Shaping a minibinder against a plant UBC core domain

The starting design is a helical minibinder of 72 residues that lays its second and third helices across a UBC core domain-containing protein from flowering plants (Mesangiospermae). The structures and binding effects described here are all computed from modelled interfaces, and none has been measured.

Target, which may be one domain of a larger protein: MTLGSGGSSVVVPRNFRLLEELERGEKGIGDGTVSYGMDDGDDIYMRSWTGTIIGPHNTVHEGRIYQLKLFCDKDYPEKPPTVRFHSRVNMTCVSHETGVVEPKKFGILANWQREYTMEDILVQLKKEMASSHNRKLVQPPEGSYF

Starting binder: MSIEELKRYAIEILEELEELVDDDDGDFDDDLEDMLDEQLEYIQNHPIPDPELLERALRFLERILEYIKRRR

Backbone model:
């Protein structure tokens, strides 16, 4: 259940928003091809998260499991999280040197809105893997990391 | 528990937390103080229609309380 489902105009505080996202991640998302969770259950600031994407069918990414780090700083959700692939991937929006998803090259981060969530980011990255400019890009060896 | 009982309890925990943060070493953590202030203002001034969210927020506040008490 998302914070926006009730149609309310009230701005929900960062902690309530992240607690909703934590619950959603714990309950499981859609078909299970994207997931995320908080790195440290004792993190009272709820800043550090790990996401997982299963590479979509009919792409060079198929069958690979990608681990990502999402960092929700104190200004989240007014500003997007920082997103970085830990698993190596060759995608046009991902820095070859660091694994960072470059906001200028990835629409949801470039045009961020407070209603967007970590789930939205992971779903859009999975869709981006299947785009015409990424679906056939030569990939680094499976199981390598940045 | 009713939403009103959950809100009352959450406010009590938040007020205890703010006293502990204020009493300890002053600027224990500006981010923590900001977080507590934001939660208190929200709970006091806005309806929270989802009791599950409020229960989760309560457990989170109790965790913070334990964290601070261990540091004293």
């Amino acid at each position: 259940m998302t914070l926006g489902s009730g149609g309310s105009s009230v701005v929900v505080p960062r902690n309530f928003r992240l607690l909703e996202e934590l619950e959603r991640g714990e309950k499981g998302i859609g078909d299970g091809t994207v997931s995320y969770g908080m790195d440290d259950g004792d993190d009272i600031y709820m800043r550090s998260w790990t996401g997982t994407i299963i590479g979509p069918h009919n792409t060079v990414h198929e069958g690979r499991i990608y681990q990502l780090k999402l960092f929700c700083d104190k200004d989240y959700p007014e500003k997007p999280p920082t997103v970085r692939f830990h698993s190596r991937v060759n995608m046009t929006c991902v820095s070859h040197e660091t694994g960072v998803v470059e906001p200028k090259k990835f629409g949801i981060l470039a045009n961020w809105q407070r209603e967007y969530t970590m789930e939205d980011i992971l779903v859009q990255l999975k869709k981006e893997m299947a785009s015409s400019h990424n679906r056939k890009l030569v990939q680094p060896p499976e199981g390598s990391y940045f | 528990m009713s939403i009103e009982e959950l809100k009352r309890y959450a406010i009590e925990i938040l007020e205890e937390l703010e006293e502990l943060v204020d009493d300890d070493d002053g600027d224990f953590d500006d981010d923590l103080e900001d977080m507590l202030d934001e939660q208190l203002e929200y709970i006091q001034n806005h309806p929270i229609p989802d009791p599950e969210l409020l229960e989760r927020a309560l457990r989170f506040l109790e965790r913070i309380l334990e964290y601070i008490k261990r540091r004293r």

The binder covers a target helix and the loops beside it. On that helix, target F16 is surrounded by binder Q39, Y42, I43, I48, L53 and A57, while target E26 forms a salt bridge with binder R56. In a neighbouring loop, target I44 meets binder L32, F60, I64 and Y67, and target Y45 accepts or donates a hydrogen bond with binder D29. Each candidate is made from the best design so far, the parent, and is compared with it.

The H46A form of the binder is predicted to grip the target about as tightly as the parent. This binder loop position rests on target V10 with either side chain, so the imidazole seems dispensable. A few contacts fade elsewhere, including the hydrogen bond from binder Q39 to target N15, at no evident cost. The parent stays as it is.

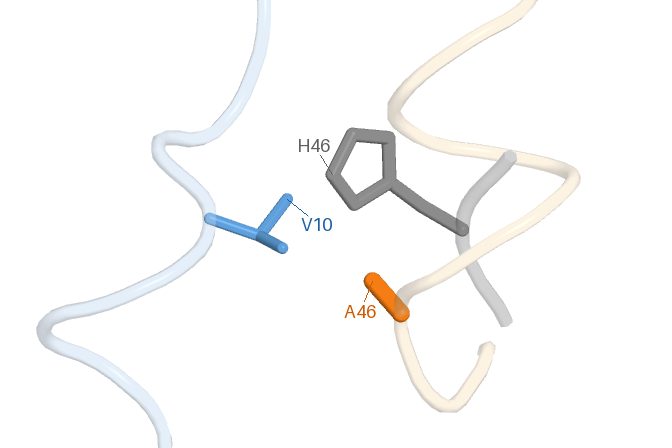
H46A beside target V10, with the old side chain in gray, the new one in orange and target residues in blue. Dashes in these pictures mark polar contacts in a single prediction; a bond that most other predictions lack is treated as absent in the text.

In the L32F variant, the modelled interaction with the target is weakened. The leucine, in the binder's second helix, lies against target I44 and Y45, but with phenylalanine the complex has no reliable predicted arrangement. A rigid ring may fit this spot poorly, though there are no dependable new contacts to check that against.

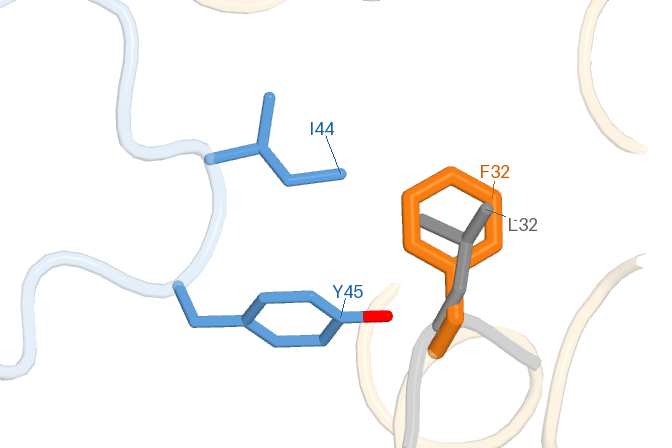
L32F with target I44 and Y45.

Should the binder carry L32R+R63E, its affinity for the target is expected to fall. One change puts a charge where leucine met target I44 and Y45, and the other removes the third-helix arginine that donates a hydrogen bond to the backbone of target G41. Either could do harm, and the binder's placement is too uncertain to say more. Neither is kept.

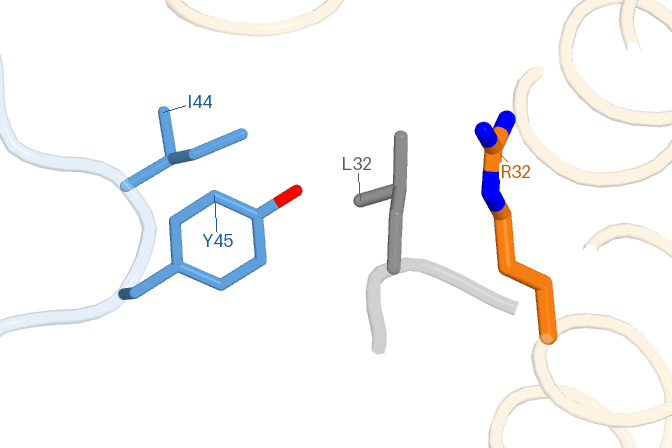
L32R, laid onto the parent's pose, with target I44 and Y45.

The I43L+E52R form is predicted to hold the target more tightly, and becomes the parent. Leucine at 43, in the second helix, leans on target F16 as isoleucine did. In the third helix, binder E52 sat close to target E23, so removing that acid plausibly relieves repulsion, although the arginine now lies near another like charge, target K27. Binder Q39 also loses its hydrogen bond to target N15. The gain belongs to the two changes together.

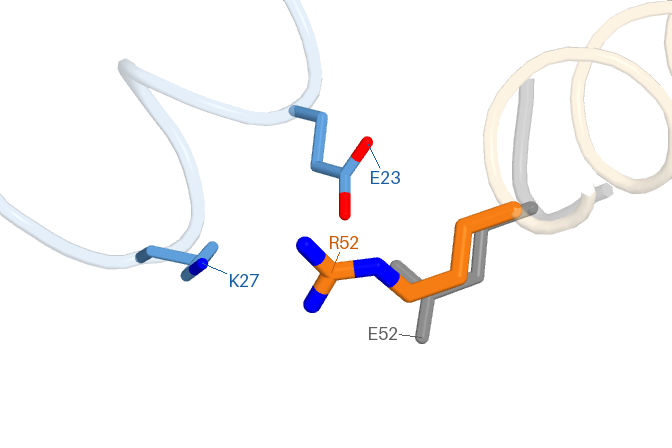
E52R with target E23 and K27.

With D31E+M35S, both in the second helix, the predicted interaction is strengthened. In the parent, binder D31 forms a salt bridge with target K74. Glutamate, one methylene longer, lies along target Y45 and K74 and pairs with target R47 instead. Serine gives up the methionine's contact with target N15, while binder R52 finds a salt bridge to target E23. The longer acid looks well suited to this basic patch, but its share cannot be separated from the serine's. Both are carried forward.

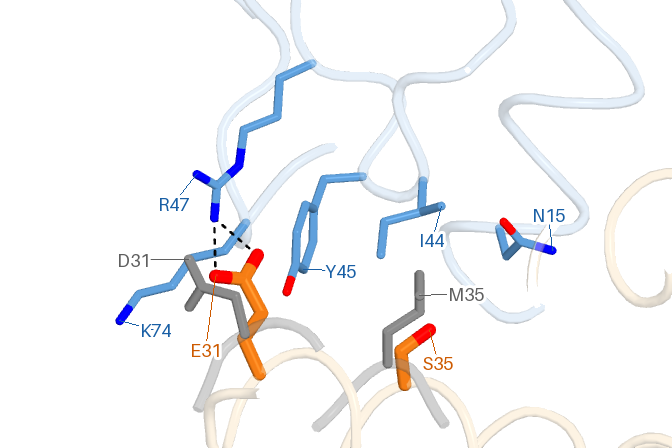
D31E+M35S with target N15, I44, Y45, R47 and K74.

Should the binder carry E38F, its predicted affinity drops sharply. The glutamate, in the second helix, rests against target P13. An aromatic ring might seem a natural partner for proline, yet the variant settles into no trustworthy binding mode. Bulk or lost charge could be responsible, and the glutamate stays.

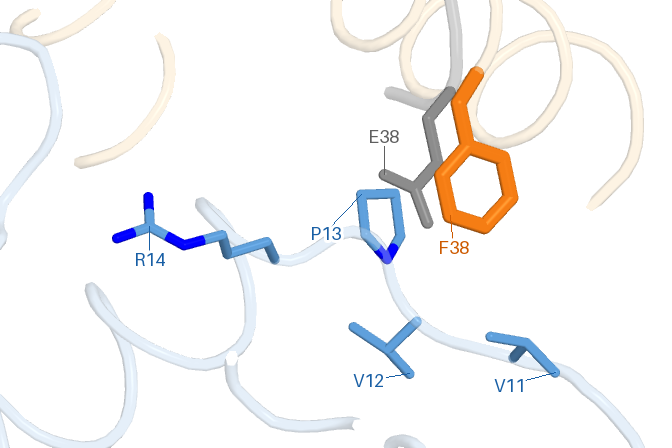
E38F beside target V11, V12, P13 and R14.

The R56Y+R63N form is modelled as gripping less tightly. Binder R56, in the third helix, runs along target L19 and L22 and ends in a salt bridge to target E26. Tyrosine contacts target E23 and E26 and offers the latter only a neutral hydrogen bond. Meanwhile the short asparagine at 63 merely grazes target G41, losing the arginine's backbone hydrogen bond. Two positive charges leave an acidic surface at once, which may explain the decline, and the pair is set aside.

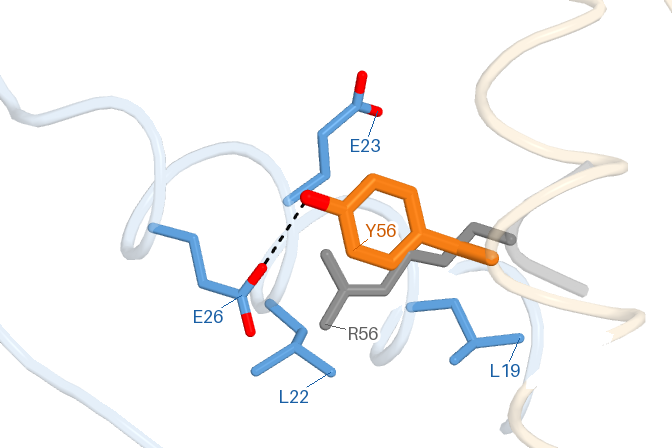
R56Y with target L19, L22, E23 and E26.

In the F60H variant, the computed interaction is stronger. Histidine keeps the phenylalanine's contacts from the third helix to target L19, I44 and M46, and adds a hydrogen bond to the backbone of target I44. The likely advantage is a ring that fills the same hydrophobic site while satisfying a polar group at its edge. Binder L32 eases away from target I44 and Y45, and binder L53 from target F16, but this single change still comes out ahead and joins the parent.

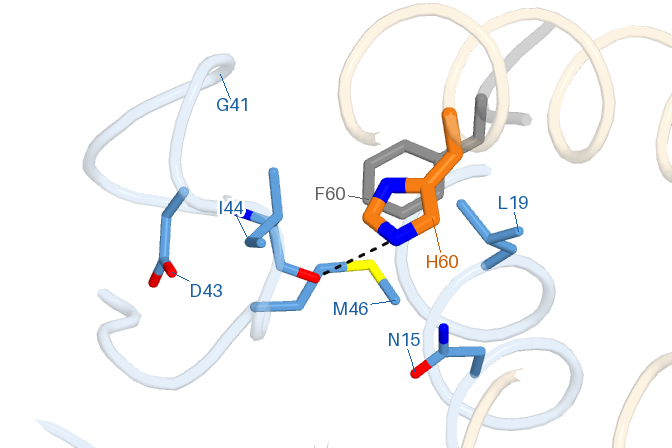
F60H among target N15, L19, G41, D43, I44 and M46.

If the binder carries E31R+R63Y, its affinity is expected to fall a long way. Arginine at 31 loses the salt bridge to target R47 and the contact with target Y45, leaving a positive charge against target K74. Tyrosine at 63 trades the bond to target G41 for a hydrogen bond to target D42 and contact with target D42 and I44. Binder H60 also lets go of target I44, backbone bond included. Despite some new contacts nearby, the charge reversal and the disturbed histidine are plausible causes of the loss.

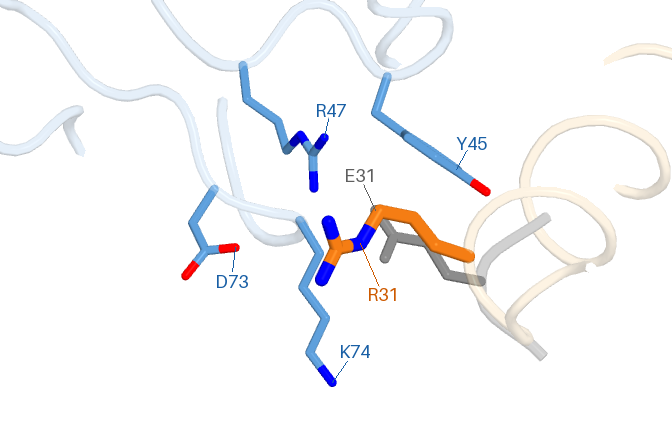
E31R with target Y45, R47, D73 and K74.

The Q39L+R56H form is predicted to bind much less tightly. Binder Q39, in the second helix, touches both target N15 and F16, whereas leucine keeps only F16. Histidine at 56 contacts target L22 and E23 but reduces the salt bridge with target E26 to a hydrogen bond. The ring of residues around target F16 also shifts, with binder L43 and A57 losing contact as I48 and L53 gain it. Neither change can be blamed alone, and both are dropped.

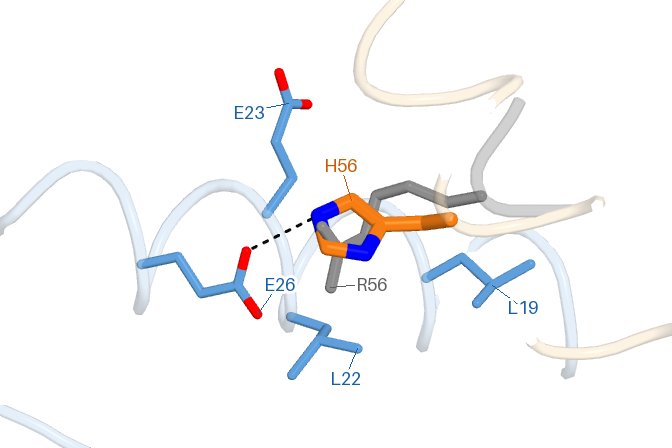
R56H with target L19, L22, E23 and E26.

In the L32I variant, the predicted interaction is weakened. The parent's leucine by now only brushes target Y45, and isoleucine actually makes fuller contact, so the contacts do not explain the result. A beta-branched residue may be less comfortable in the helix. Leucine stays.

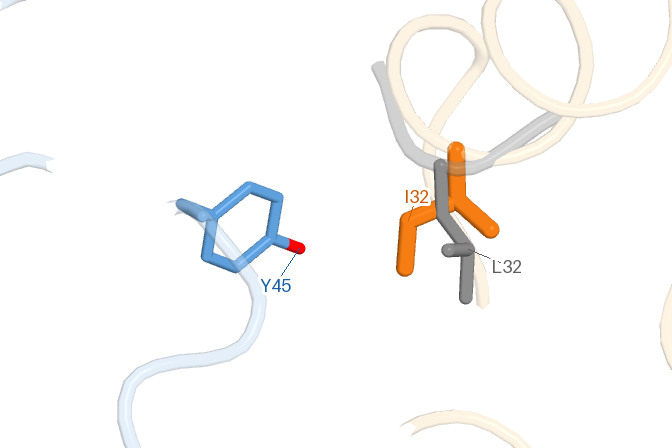
L32I beside target Y45.

Should the binder carry P47D+R63N+I68V, its affinity is predicted to rise. Neither the loop proline at 47 nor the third-helix isoleucine at 68 has a lasting target contact; the aspartate just reaches target G4, and the valine makes no steady contact either. Asparagine at 63 gives up the bond to target G41 and only skims it and target I44. Elsewhere binder I48 returns to target F16, and binder S35 loses a hydrogen bond it had acquired with target N15. These contacts offer no clear explanation, but all three changes enter the parent. R63N has now appeared in both a losing and a winning combination.

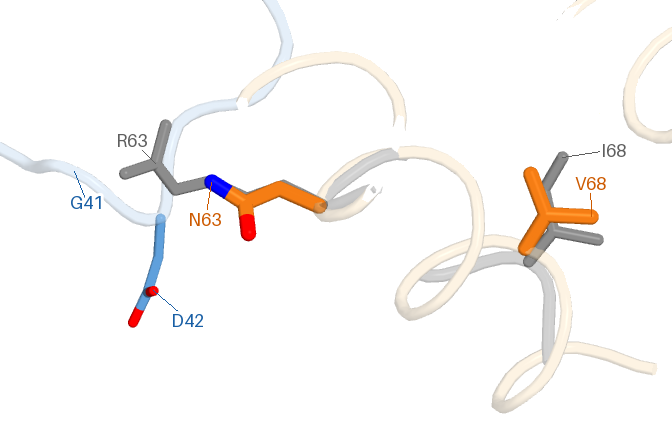
R63N+I68V, with target G41 and D42.

The A57G form is expected to hold the target less tightly. The alanine's methyl group, on the third helix, sits against target F16, whereas glycine hardly reaches target F16 or L19. Binder Q39 and Y42 lose their contacts with F16 too. That suggests the methyl helps organise the pocket around the ring, and glycine may also loosen the helix. Alanine is retained.

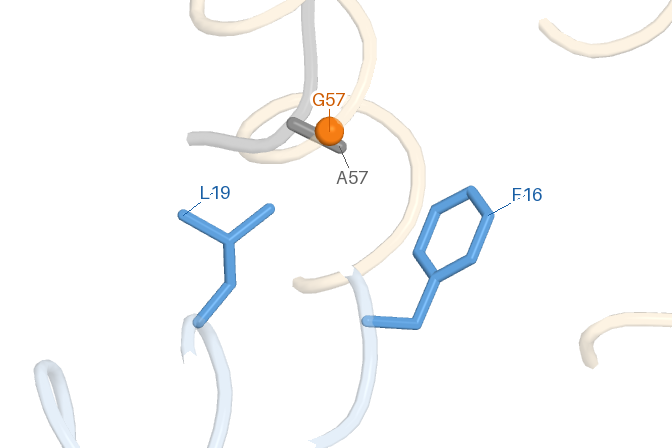
A57G with target F16 and L19.

In the D29R+Q39R+N63S variant, the modelled interaction is greatly weakened. The changes replace the loop aspartate that hydrogen-bonds to target Y45, put a long charged side chain beside target N15 and F16, and shorten the residue near target G41. No convincing complex emerges, so the damage cannot be traced to any one of them, and the parent stands.

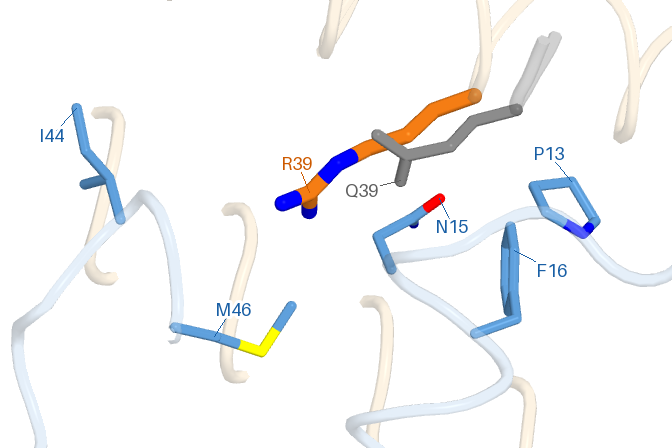
Q39R with target P13, N15, F16, I44 and M46.

Should the binder carry R52Y, its predicted affinity holds roughly steady. Tyrosine loses the arginine's salt bridge to target E23 and makes only glancing contact there, while binder S35 regains its hydrogen bond to target N15. The salt bridge thus seems optional in this parent; avoiding an acid at 52 may matter more than supplying a base. Arginine remains.

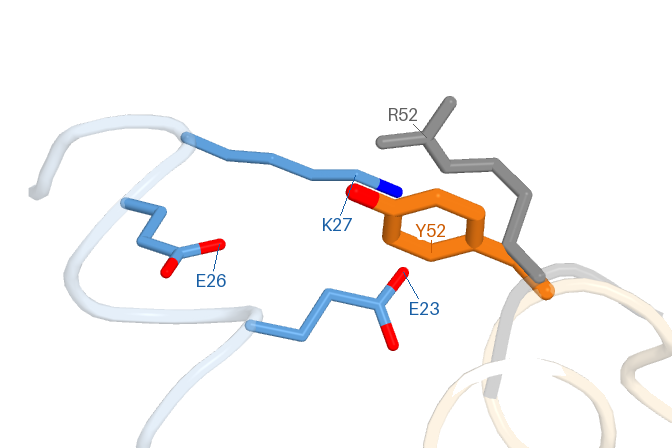
R52Y with target E23, E26 and K27.

The E31G+A57R+Y67L form is predicted to grip far less tightly. It removes the acid paired with target R47, puts a large charged residue in the alanine's place against target F16, and replaces the third-helix tyrosine lying on target I44. Crowding at F16 is a reasonable suspicion, but with three changes and no credible pose it remains only that. None is kept.

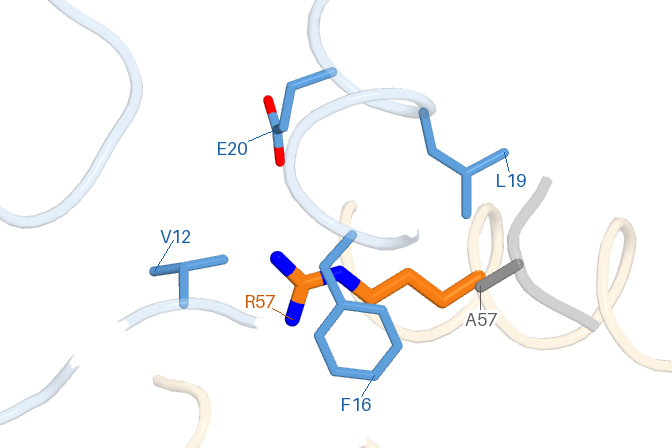
A57R with target V12, F16, L19 and E20.

In the R56L variant, the predicted interaction is strengthened, and the change is adopted. Leucine keeps the arginine's contact with target E23 while giving up target L22 and the salt bridge to target E26. Binder R52, one helical turn away, takes over that salt bridge and lies along target E23, and binder N63 gains a hydrogen bond to the backbone of target G41. One arginine apparently suffices here. The earlier tyrosine and histidine at 56 each hydrogen-bonded to target E26 themselves, and leucine may succeed by leaving it free for R52, though those rings came with other changes.

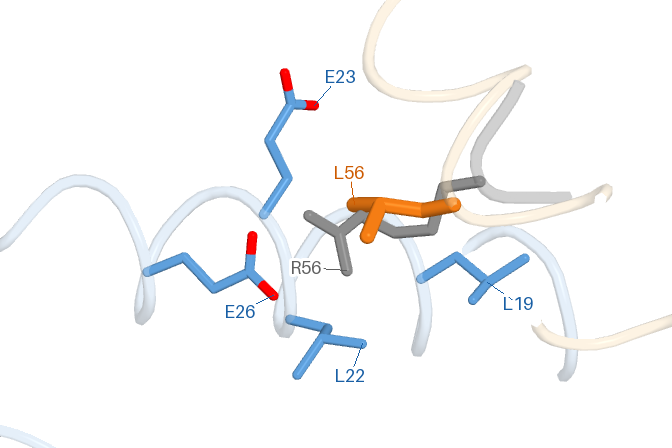
R56L with target L19, L22, E23 and E26.

This is the best design of the run, with a confidently modelled interface and predicted binding far better than the start. It carries D31E+M35S+I43L+P47D+E52R+R56L+F60H+R63N+I68V.

Final binder: MSIEELKRYAIEILEELEELVDDDDGDFDDELEDSLDEQLEYLQNHDIPDPRLLELALRHLENILEYVKRRR

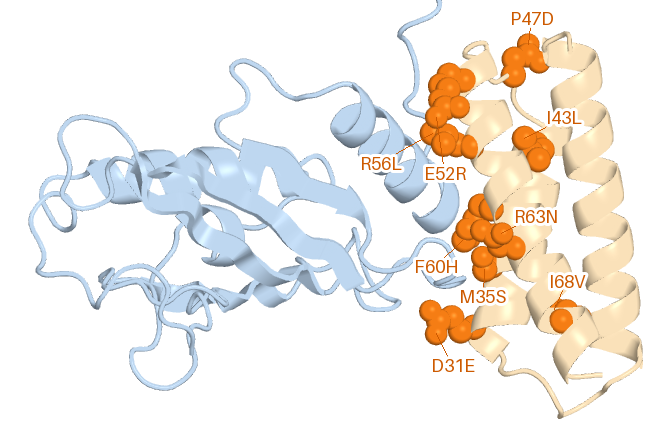
The whole final complex, with the target in pale blue, the binder in pale orange and side chains that differ from the start as orange spheres.

The predictions favor a binder that encloses target F16, using Q39, Y42, L43, I48 and a small A57 that keeps its methyl group. At binder 60 they prefer histidine, which covers target L19, I44 and M46 and, in the final model, hydrogen-bonds to target N15 and the I44 backbone. Binder I64 and Y67 complete the cover of target I44, and N63 bonds to the backbone of target G41.

Around this centre, the favored designs match the target's charges, with glutamate at binder 31 facing target R47 and K74, D29 bonded to target Y45, and arginine at 52 beside leucine at 56 for target E23 and E26. Binder 46 tolerates alanine, and 52 tolerated tyrosine while R56 was present. The predictions argue against phenylalanine or isoleucine in place of binder L32, phenylalanine at 38 and glycine at 57. More tentatively, since these were tried only in combination, they disfavor arginine at binder 29, 31, 32, 39 or 57, a ring at 56, and replacing Q39 with leucine.